Edits to a minibinder against a DUF4158 domain-containing protein

The target is a DUF4158 domain-containing protein from Streptosporangiaceae.

Target sequence: MAVDYLSDEQVRRYGAFVADPTPEELEQFFFLDEQGLVEARKKRRKHNRLGWSVQWGTVRMLGTFLEDPIEVPWAVVDYVAEQLGIDDPSCIKQYAERSETQYEHTGEIRKLLTFREFAEAEE

Starting binder sequence: QHISPESFYEMYLELIADMKEHPNGDGTPEDDEENYQFLKQYAKKVKDEEDKKKFKKLVKEFKKLIQ

Structure prediction before any mutation:
């Protein structure tokens, strides 16, 4: 039973979003702690802050980066935007326009996650 | 969601360094003004006397960059 439940969760988290995250999943994976807020706000423009933060939560929840990093439920974008003080979350559409920025951010996130795993035992 | 004064200060040092390195970079006047106001509002809440001095200098430096 526990193994089956975890397998279902792993499959859903490994692939693309199949449904809106639950409130619990939003809080677990898309809540910006101090590290998340600091890294997001180092981005000069709001759409880059929002895009980075969405990618940061997405990879933690799904275990992979998406080909289109903004093809996520609107509930995700709204949840992150509120934490960043972004009044118009539709600005995230500008994030999709520059693939080089998106790739730079995936590299940053991989580095942060690798450092986190080193500092914390793999469970 | 709270950012400590130490982390906030270092965050803005990195932002300022990026703005100096890329003066014609991917910033807009609107974003720069918002980042400036965010810094100013945070600086008003700083209580430690040494931190107050650091944030006062930081606010002044940021203002020069966006003028």

All structures and binding effects described here are inferred by computation rather than observed in experiments.

1. The Ile3Lys edit gives a predicted interface far worse than that of the starting design. Ile3, in the binder's N-terminal loop, rests against target Leu37, whereas the lysine variant cannot be placed reliably on the target. A charged, flexible side chain is probably a poor substitute for a branched hydrocarbon beside a leucine. The starting sequence remains the working design.

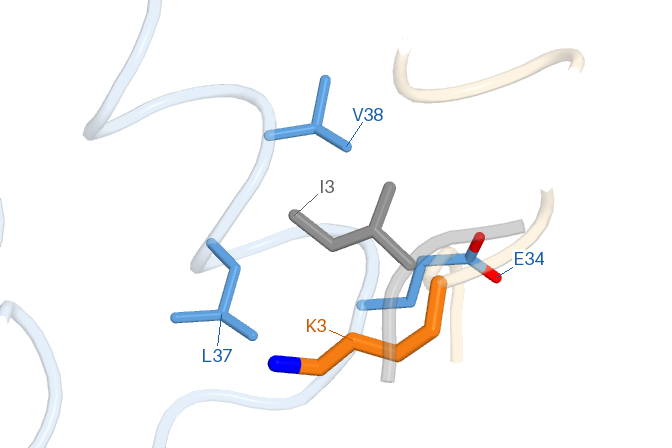
Ile3Lys is superimposed on the earlier design's pose near target Glu34, Leu37 and Val38, with the old side chain in gray, the new one in orange and target residues in blue. Each close-up shows one of several predicted models, with close polar atoms joined by dashes; some don't hold up in repeat predictions, and the text doesn't count them.

2. The Glu14Val/Phe38Tyr variant is predicted to bind better than the working design. In the binder's first helix, Val14 still lies against target Lys42 but gives up the salt bridge that glutamate made with it. In the second helix, Tyr38 meets target Arg41 as phenylalanine did. Elsewhere, binder Leu15 gains contact with target Lys42, and binder Asp31 trades its packing against target Arg45 for a salt bridge with Lys46. Neither edit can be credited alone, although the pair suggests that the salt bridge at position 14 is dispensable. Both are carried forward.

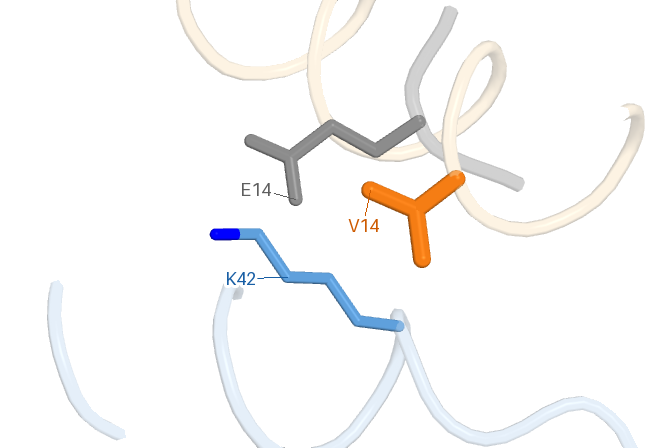
Glu14Val is shown beside target Lys42.

3. Upon Asp31Gln, the complex is expected to form less readily. Asp31, in the binder's second helix, lies against target Lys46 and pairs with its positive charge. Glutamine instead leans on target Arg45 and hydrogen bonds to the backbone of Lys46, while binder Asn35 loses its bond to the backbone of target Arg44 and binder Gln1 leaves target Phe31. A neutral amide apparently cannot make up for the lost charge on this basic loop, and aspartate is kept.

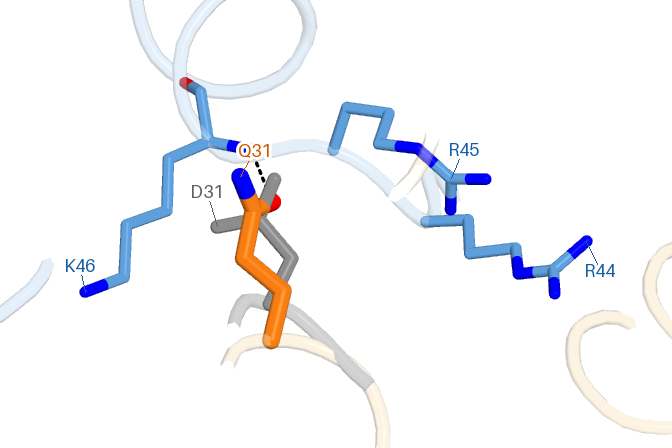
Asp31Gln is shown with target Arg44, Arg45 and Lys46.

4. With Asp31Tyr, the modelled interface is much poorer than that of the working design. No dependable arrangement of the complex emerges, so the tyrosine's contacts are unknown. The edit removes the carboxylate that pairs with target Lys46, and the bulky ring may also be hard to accommodate against the loop. It is discarded.

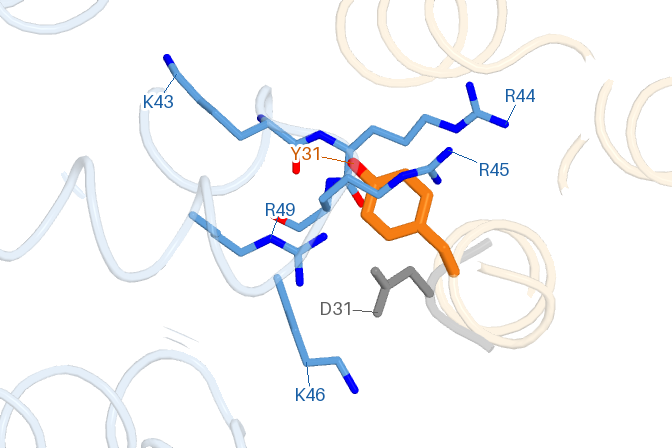
Asp31Tyr is overlaid on the earlier design's pose, with target Lys43, Arg44, Arg45, Lys46 and Arg49.

5. The Met11Asp variant is judged, by prediction, to bind far worse. Met11, in the binder's first helix, nestles against target Val38, Arg41 and Lys42; with aspartate, the binder finds no well-defined position. Although two of these neighbours are positively charged, their side chains have long hydrocarbon stems, which together with the valine probably offer a largely nonpolar surface. A short carboxylate would cover it poorly and be costly to shield from water. Methionine stays.

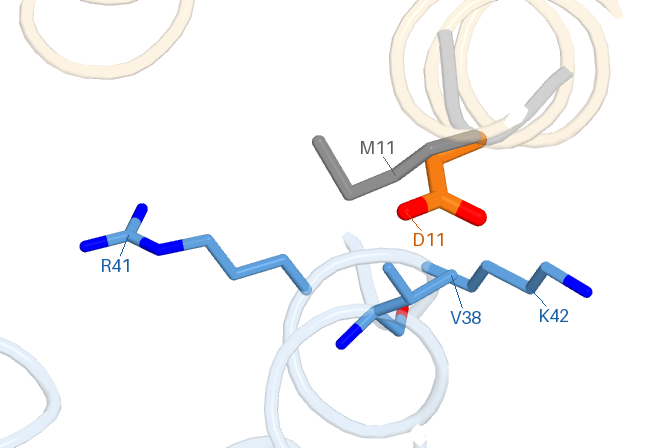
Met11Asp is placed on the earlier design's pose among target Val38, Arg41 and Lys42.

6. After Met19Ser, the complex is predicted to form much less readily. Met19, further along the binder's first helix, lies against target Arg44, which the short serine only grazes. Binder Met11 also loses contact with target Val38, and binder Asp31 loses its salt bridge with target Lys46. New contacts from binder Ser7 to target Val38 and from binder Asp31 to target Arg45 do not compensate. The reach and nonpolar surface of methionine seem to help seat the binder, and the edit is rejected.

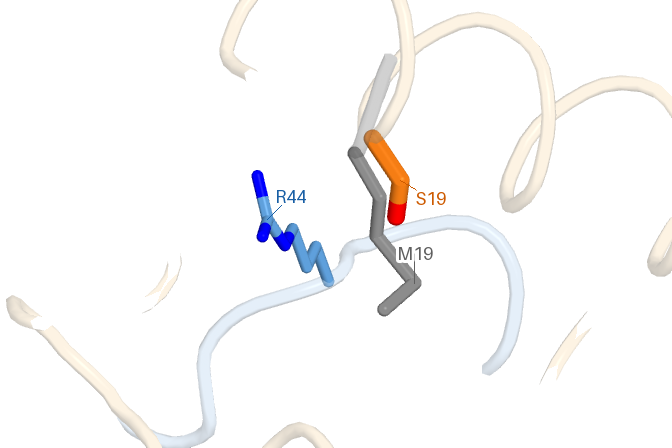
Met19Ser is shown beside target Arg44.

7. The interface computed for Tyr38Trp is worse than that of the working design. Both rings pack against target Arg41 from the binder's second helix, so the contacts do not explain the difference. The larger indole may simply fit less well. Tyrosine is retained.

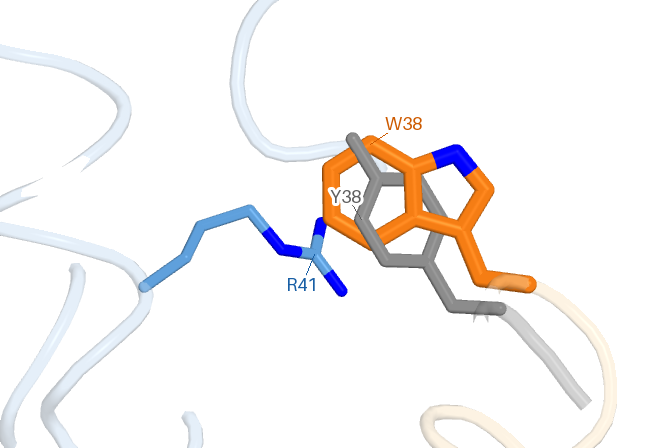
Tyr38Trp is shown beside target Arg41.

8. For the Asp31Gly variant, predicted binding is far weaker. Glycine makes no lasting contact with the target, so both the packing and the salt bridge with target Lys46 disappear, and it may also loosen the binder's helix. An amide, an aromatic ring and no side chain at all have each fared worse than aspartate, which points to negative charge as the shared missing feature. Asp31 remains in the working design.

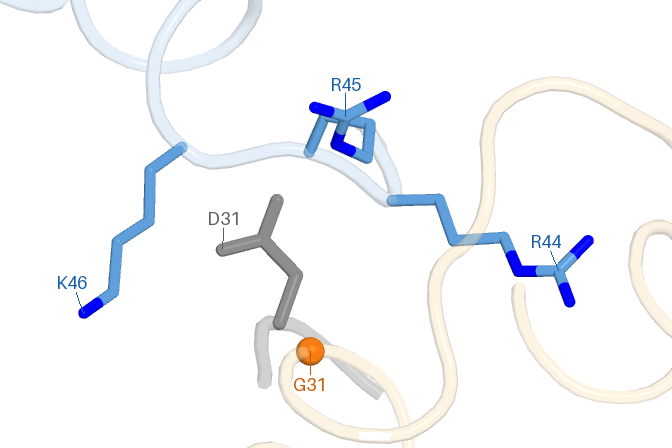
Asp31Gly is shown with target Arg44, Arg45 and Lys46.

9. Upon Thr28Lys, the modelled complex forms more readily. Thr28, in the loop between the binder's first two helices, only brushes target Arg45. Lys28 hydrogen bonds to Arg45 through its backbone and also forms a hydrogen bond with target Gln94, while binder Asp31 regains its packing against Arg45. Despite bringing a positive charge to a basic region, lysine seems to pay its way by reaching an additional partner. This variant becomes the working design.

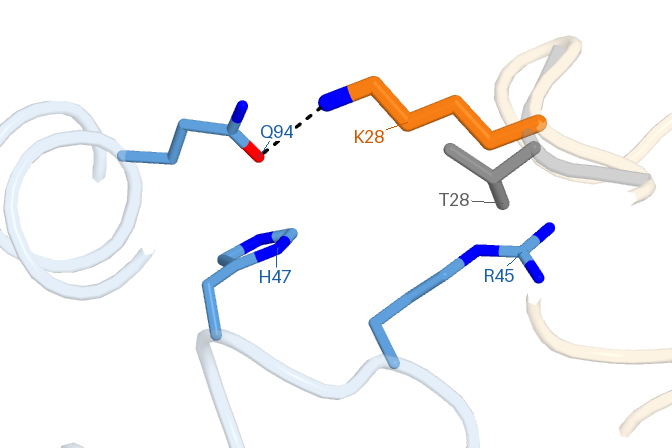
Thr28Lys is shown with target Arg45, His47 and Gln94.

10. The Tyr38Glu edit yields a poorer predicted interface than the working design has. Glutamate replaces the ring's packing against target Arg41 with a salt bridge. Binder Glu10 gains packing and a salt bridge with target Lys42, and binder Asp31 pairs with target Arg45, but Asp31 loses its bonds to Lys46 and binder Asn35 loses its bond to the target's Arg44 backbone. A ring lying against Arg41 may hold the second helix in place better than a charge pair does. Tyr38 stays.

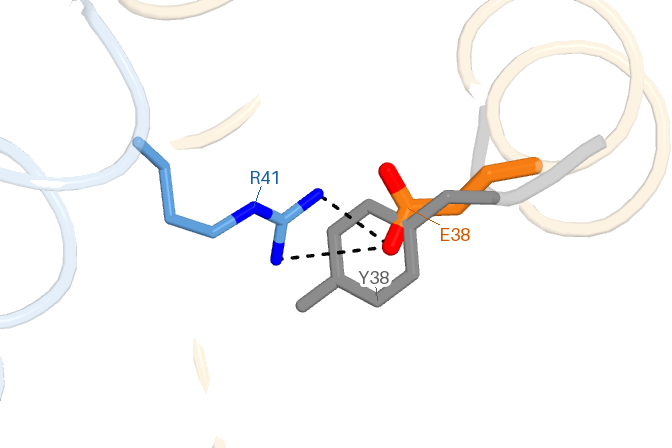
Tyr38Glu is shown beside target Arg41.

11. The Gln1Glu/Leu15Ile variant is expected to bind less well. At the binder's N-terminus, Gln1 touches target Phe31, Leu37 and Gln83 and hydrogen bonds to the last, whereas glutamate keeps only Leu37. In the first helix, Leu15 spans target Lys42 and Arg44, but isoleucine reaches only Lys42. Binder Asp31 gains a salt bridge with target Arg45 yet loses its bond to the Lys46 backbone. Binder Ile3 leaves target Leu37, and binder Ser4 loses a hydrogen bond to target Glu34. Either edit could be responsible, and neither is kept.

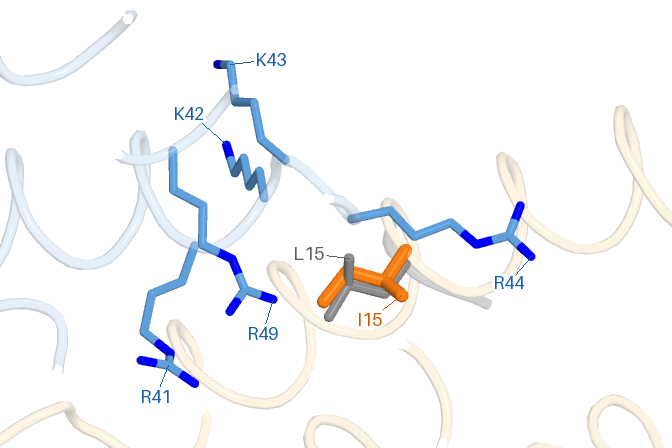
Leu15Ile is shown with target Arg41, Lys42, Lys43, Arg44 and Arg49.

12. With Asp26Trp/Asp32Glu, the complex is computed to form far less readily. Asp26, in the binder's connecting loop, makes a salt bridge with target Arg45, and Asp32, in its second helix, pairs with both Arg44 and Arg45. The variant has no trustworthy docked structure. Tryptophan removes a charge and adds bulk, while glutamate holds its charge further from the backbone; either change could disrupt this network. Both aspartates are retained.

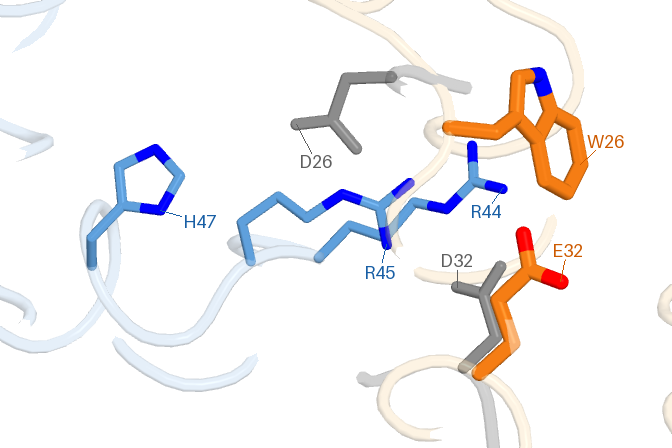
Asp26Trp/Asp32Glu is superimposed on the earlier design's pose, with target Arg44, Arg45 and His47.

13. The predicted interface for Gln41Asn is about equal to that of the working design. Neither amide at this position in the binder's second helix makes a persistent contact with the target, so shortening the side chain plausibly matters little. The working design is unchanged.

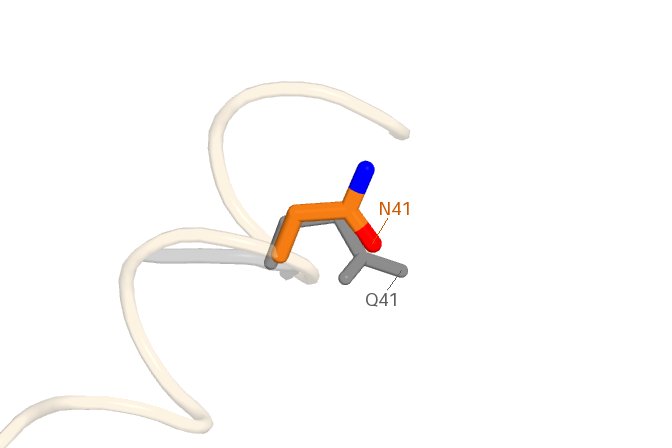
Gln41Asn is shown with no target residue close enough to be drawn.

14. The Gln1Ile variant is predicted to bind about as well as the working design. Isoleucine keeps the contact with target Phe31 but gives up Leu37 and the hydrogen-bonded contact with Gln83. That bond therefore seems inessential, or else is offset by a nonpolar contact with the phenylalanine. With no clear gain, glutamine stays.

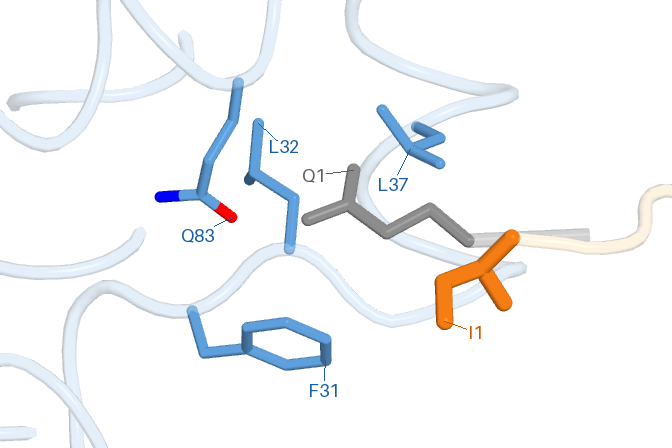
Gln1Ile is shown with target Phe31, Leu32, Leu37 and Gln83.

15. Upon Ser4Tyr/Ser7Arg, the complex is expected to form much less readily. Ser4, in the binder's N-terminal loop, and Ser7, in its first helix, both hydrogen bond to target Glu34, with Ser4 also using its backbone. The variant cannot be positioned with any certainty. Arginine could in principle pair with the glutamate, but two large side chains may crowd a close approach that serines allow. Their separate effects are unknown, and both edits are dropped.

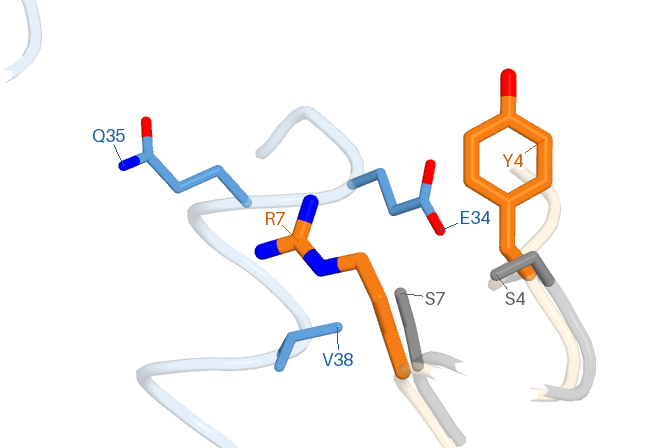
Ser4Tyr/Ser7Arg is overlaid on the earlier design's pose near target Glu34, Gln35 and Val38.

16. The Met11Ile edit gives a better modelled interface than that of the working design. Met11 here contacts target Val38 and Arg41; isoleucine keeps both and adds Lys42, and neighbouring binder Glu10 gains packing and a salt bridge with that lysine. Together with the aspartate result, this suggests that position 11 needs a nonpolar side chain, with a compact, branched one fitting particularly well. The edit is carried forward.

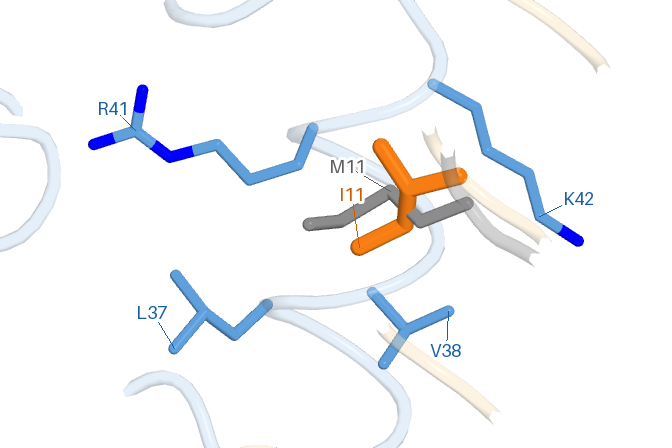
Met11Ile is shown with target Leu37, Val38, Arg41 and Lys42.

17. Binding of the Ile3Asn/Lys28Glu variant is predicted to be far worse. Asn3 exchanges the nonpolar contact with target Leu37 for a hydrogen bond to target Arg41. Glu28 keeps the backbone bond to target Arg45 but loses the bond to Gln94. Binder Asp26 gains a salt bridge with target Arg98 while losing its packing against Arg45. Binder Gln1 leaves target Phe31, and binder Ser4 loses its backbone bond to target Glu34. The loss agrees with the earlier results at both positions but cannot be divided between them. Neither edit is kept.

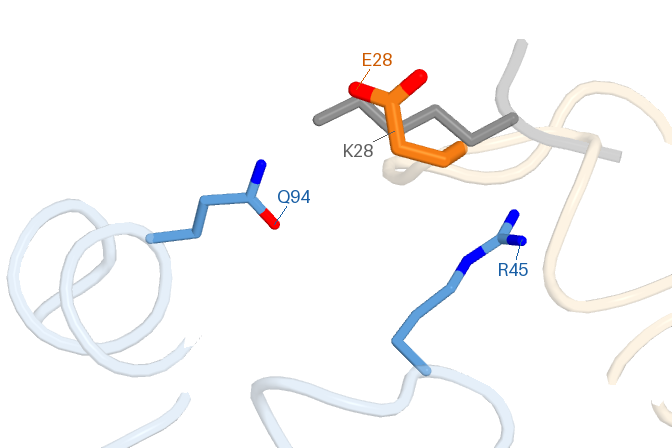
Lys28Glu is shown with target Arg45 and Gln94.

The best design overall is that of variant 16, which carries Met11Ile/Glu14Val/Thr28Lys/Phe38Tyr. It has a confidently modelled interface and is predicted to bind far better than the starting design.

Final binder sequence: QHISPESFYEIYLVLIADMKEHPNGDGKPEDDEENYQYLKQYAKKVKDEEDKKKFKKLVKEFKKLIQ

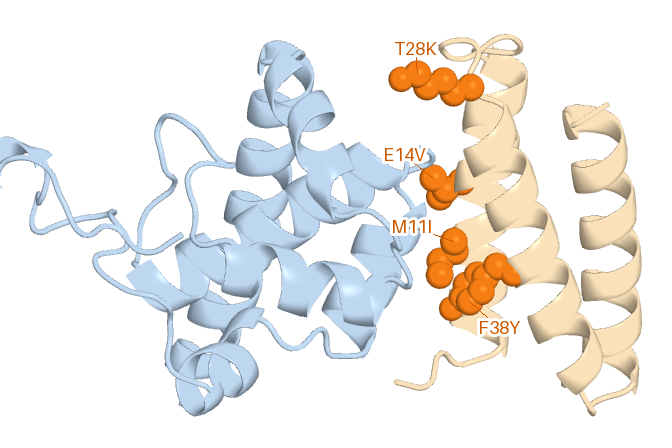
The whole final complex is shown with the target in pale blue, the binder in pale orange and the side chains that differ from the start as orange spheres.

The predictions favor a binder that covers the target's helix from Leu37 to Lys42 with largely nonpolar side chains and meets the following basic loop with well-placed acids. On the binder, this means isoleucine at position 3 against target Leu37, isoleucine at 11 against Val38, Arg41 and Lys42, a long nonpolar side chain such as methionine at 19 against Arg44, and a ring of tyrosine's size at 38 against Arg41. Aspartate is preferred at binder position 31, facing target Lys46, and lysine at 28, within reach of target Gln94. Support is less direct for binder Val14, Leu15, Asp26, Asp32 and the serines at 4 and 7, which were edited only in pairs, while positions 1 and 41 tolerate at least some change.

The predictions disfavor replacing the nonpolar side chains at binder positions 3, 11 and 19 with charged or short polar ones, removing the charge at 31, enlarging the ring at 38, and adding bulk at both serines beside target Glu34. Above all, they discourage adding acids merely because the target surface is basic: at binder positions 11 and 38, packing against the target's arginine and lysine side chains appears to be worth more than matching their charge.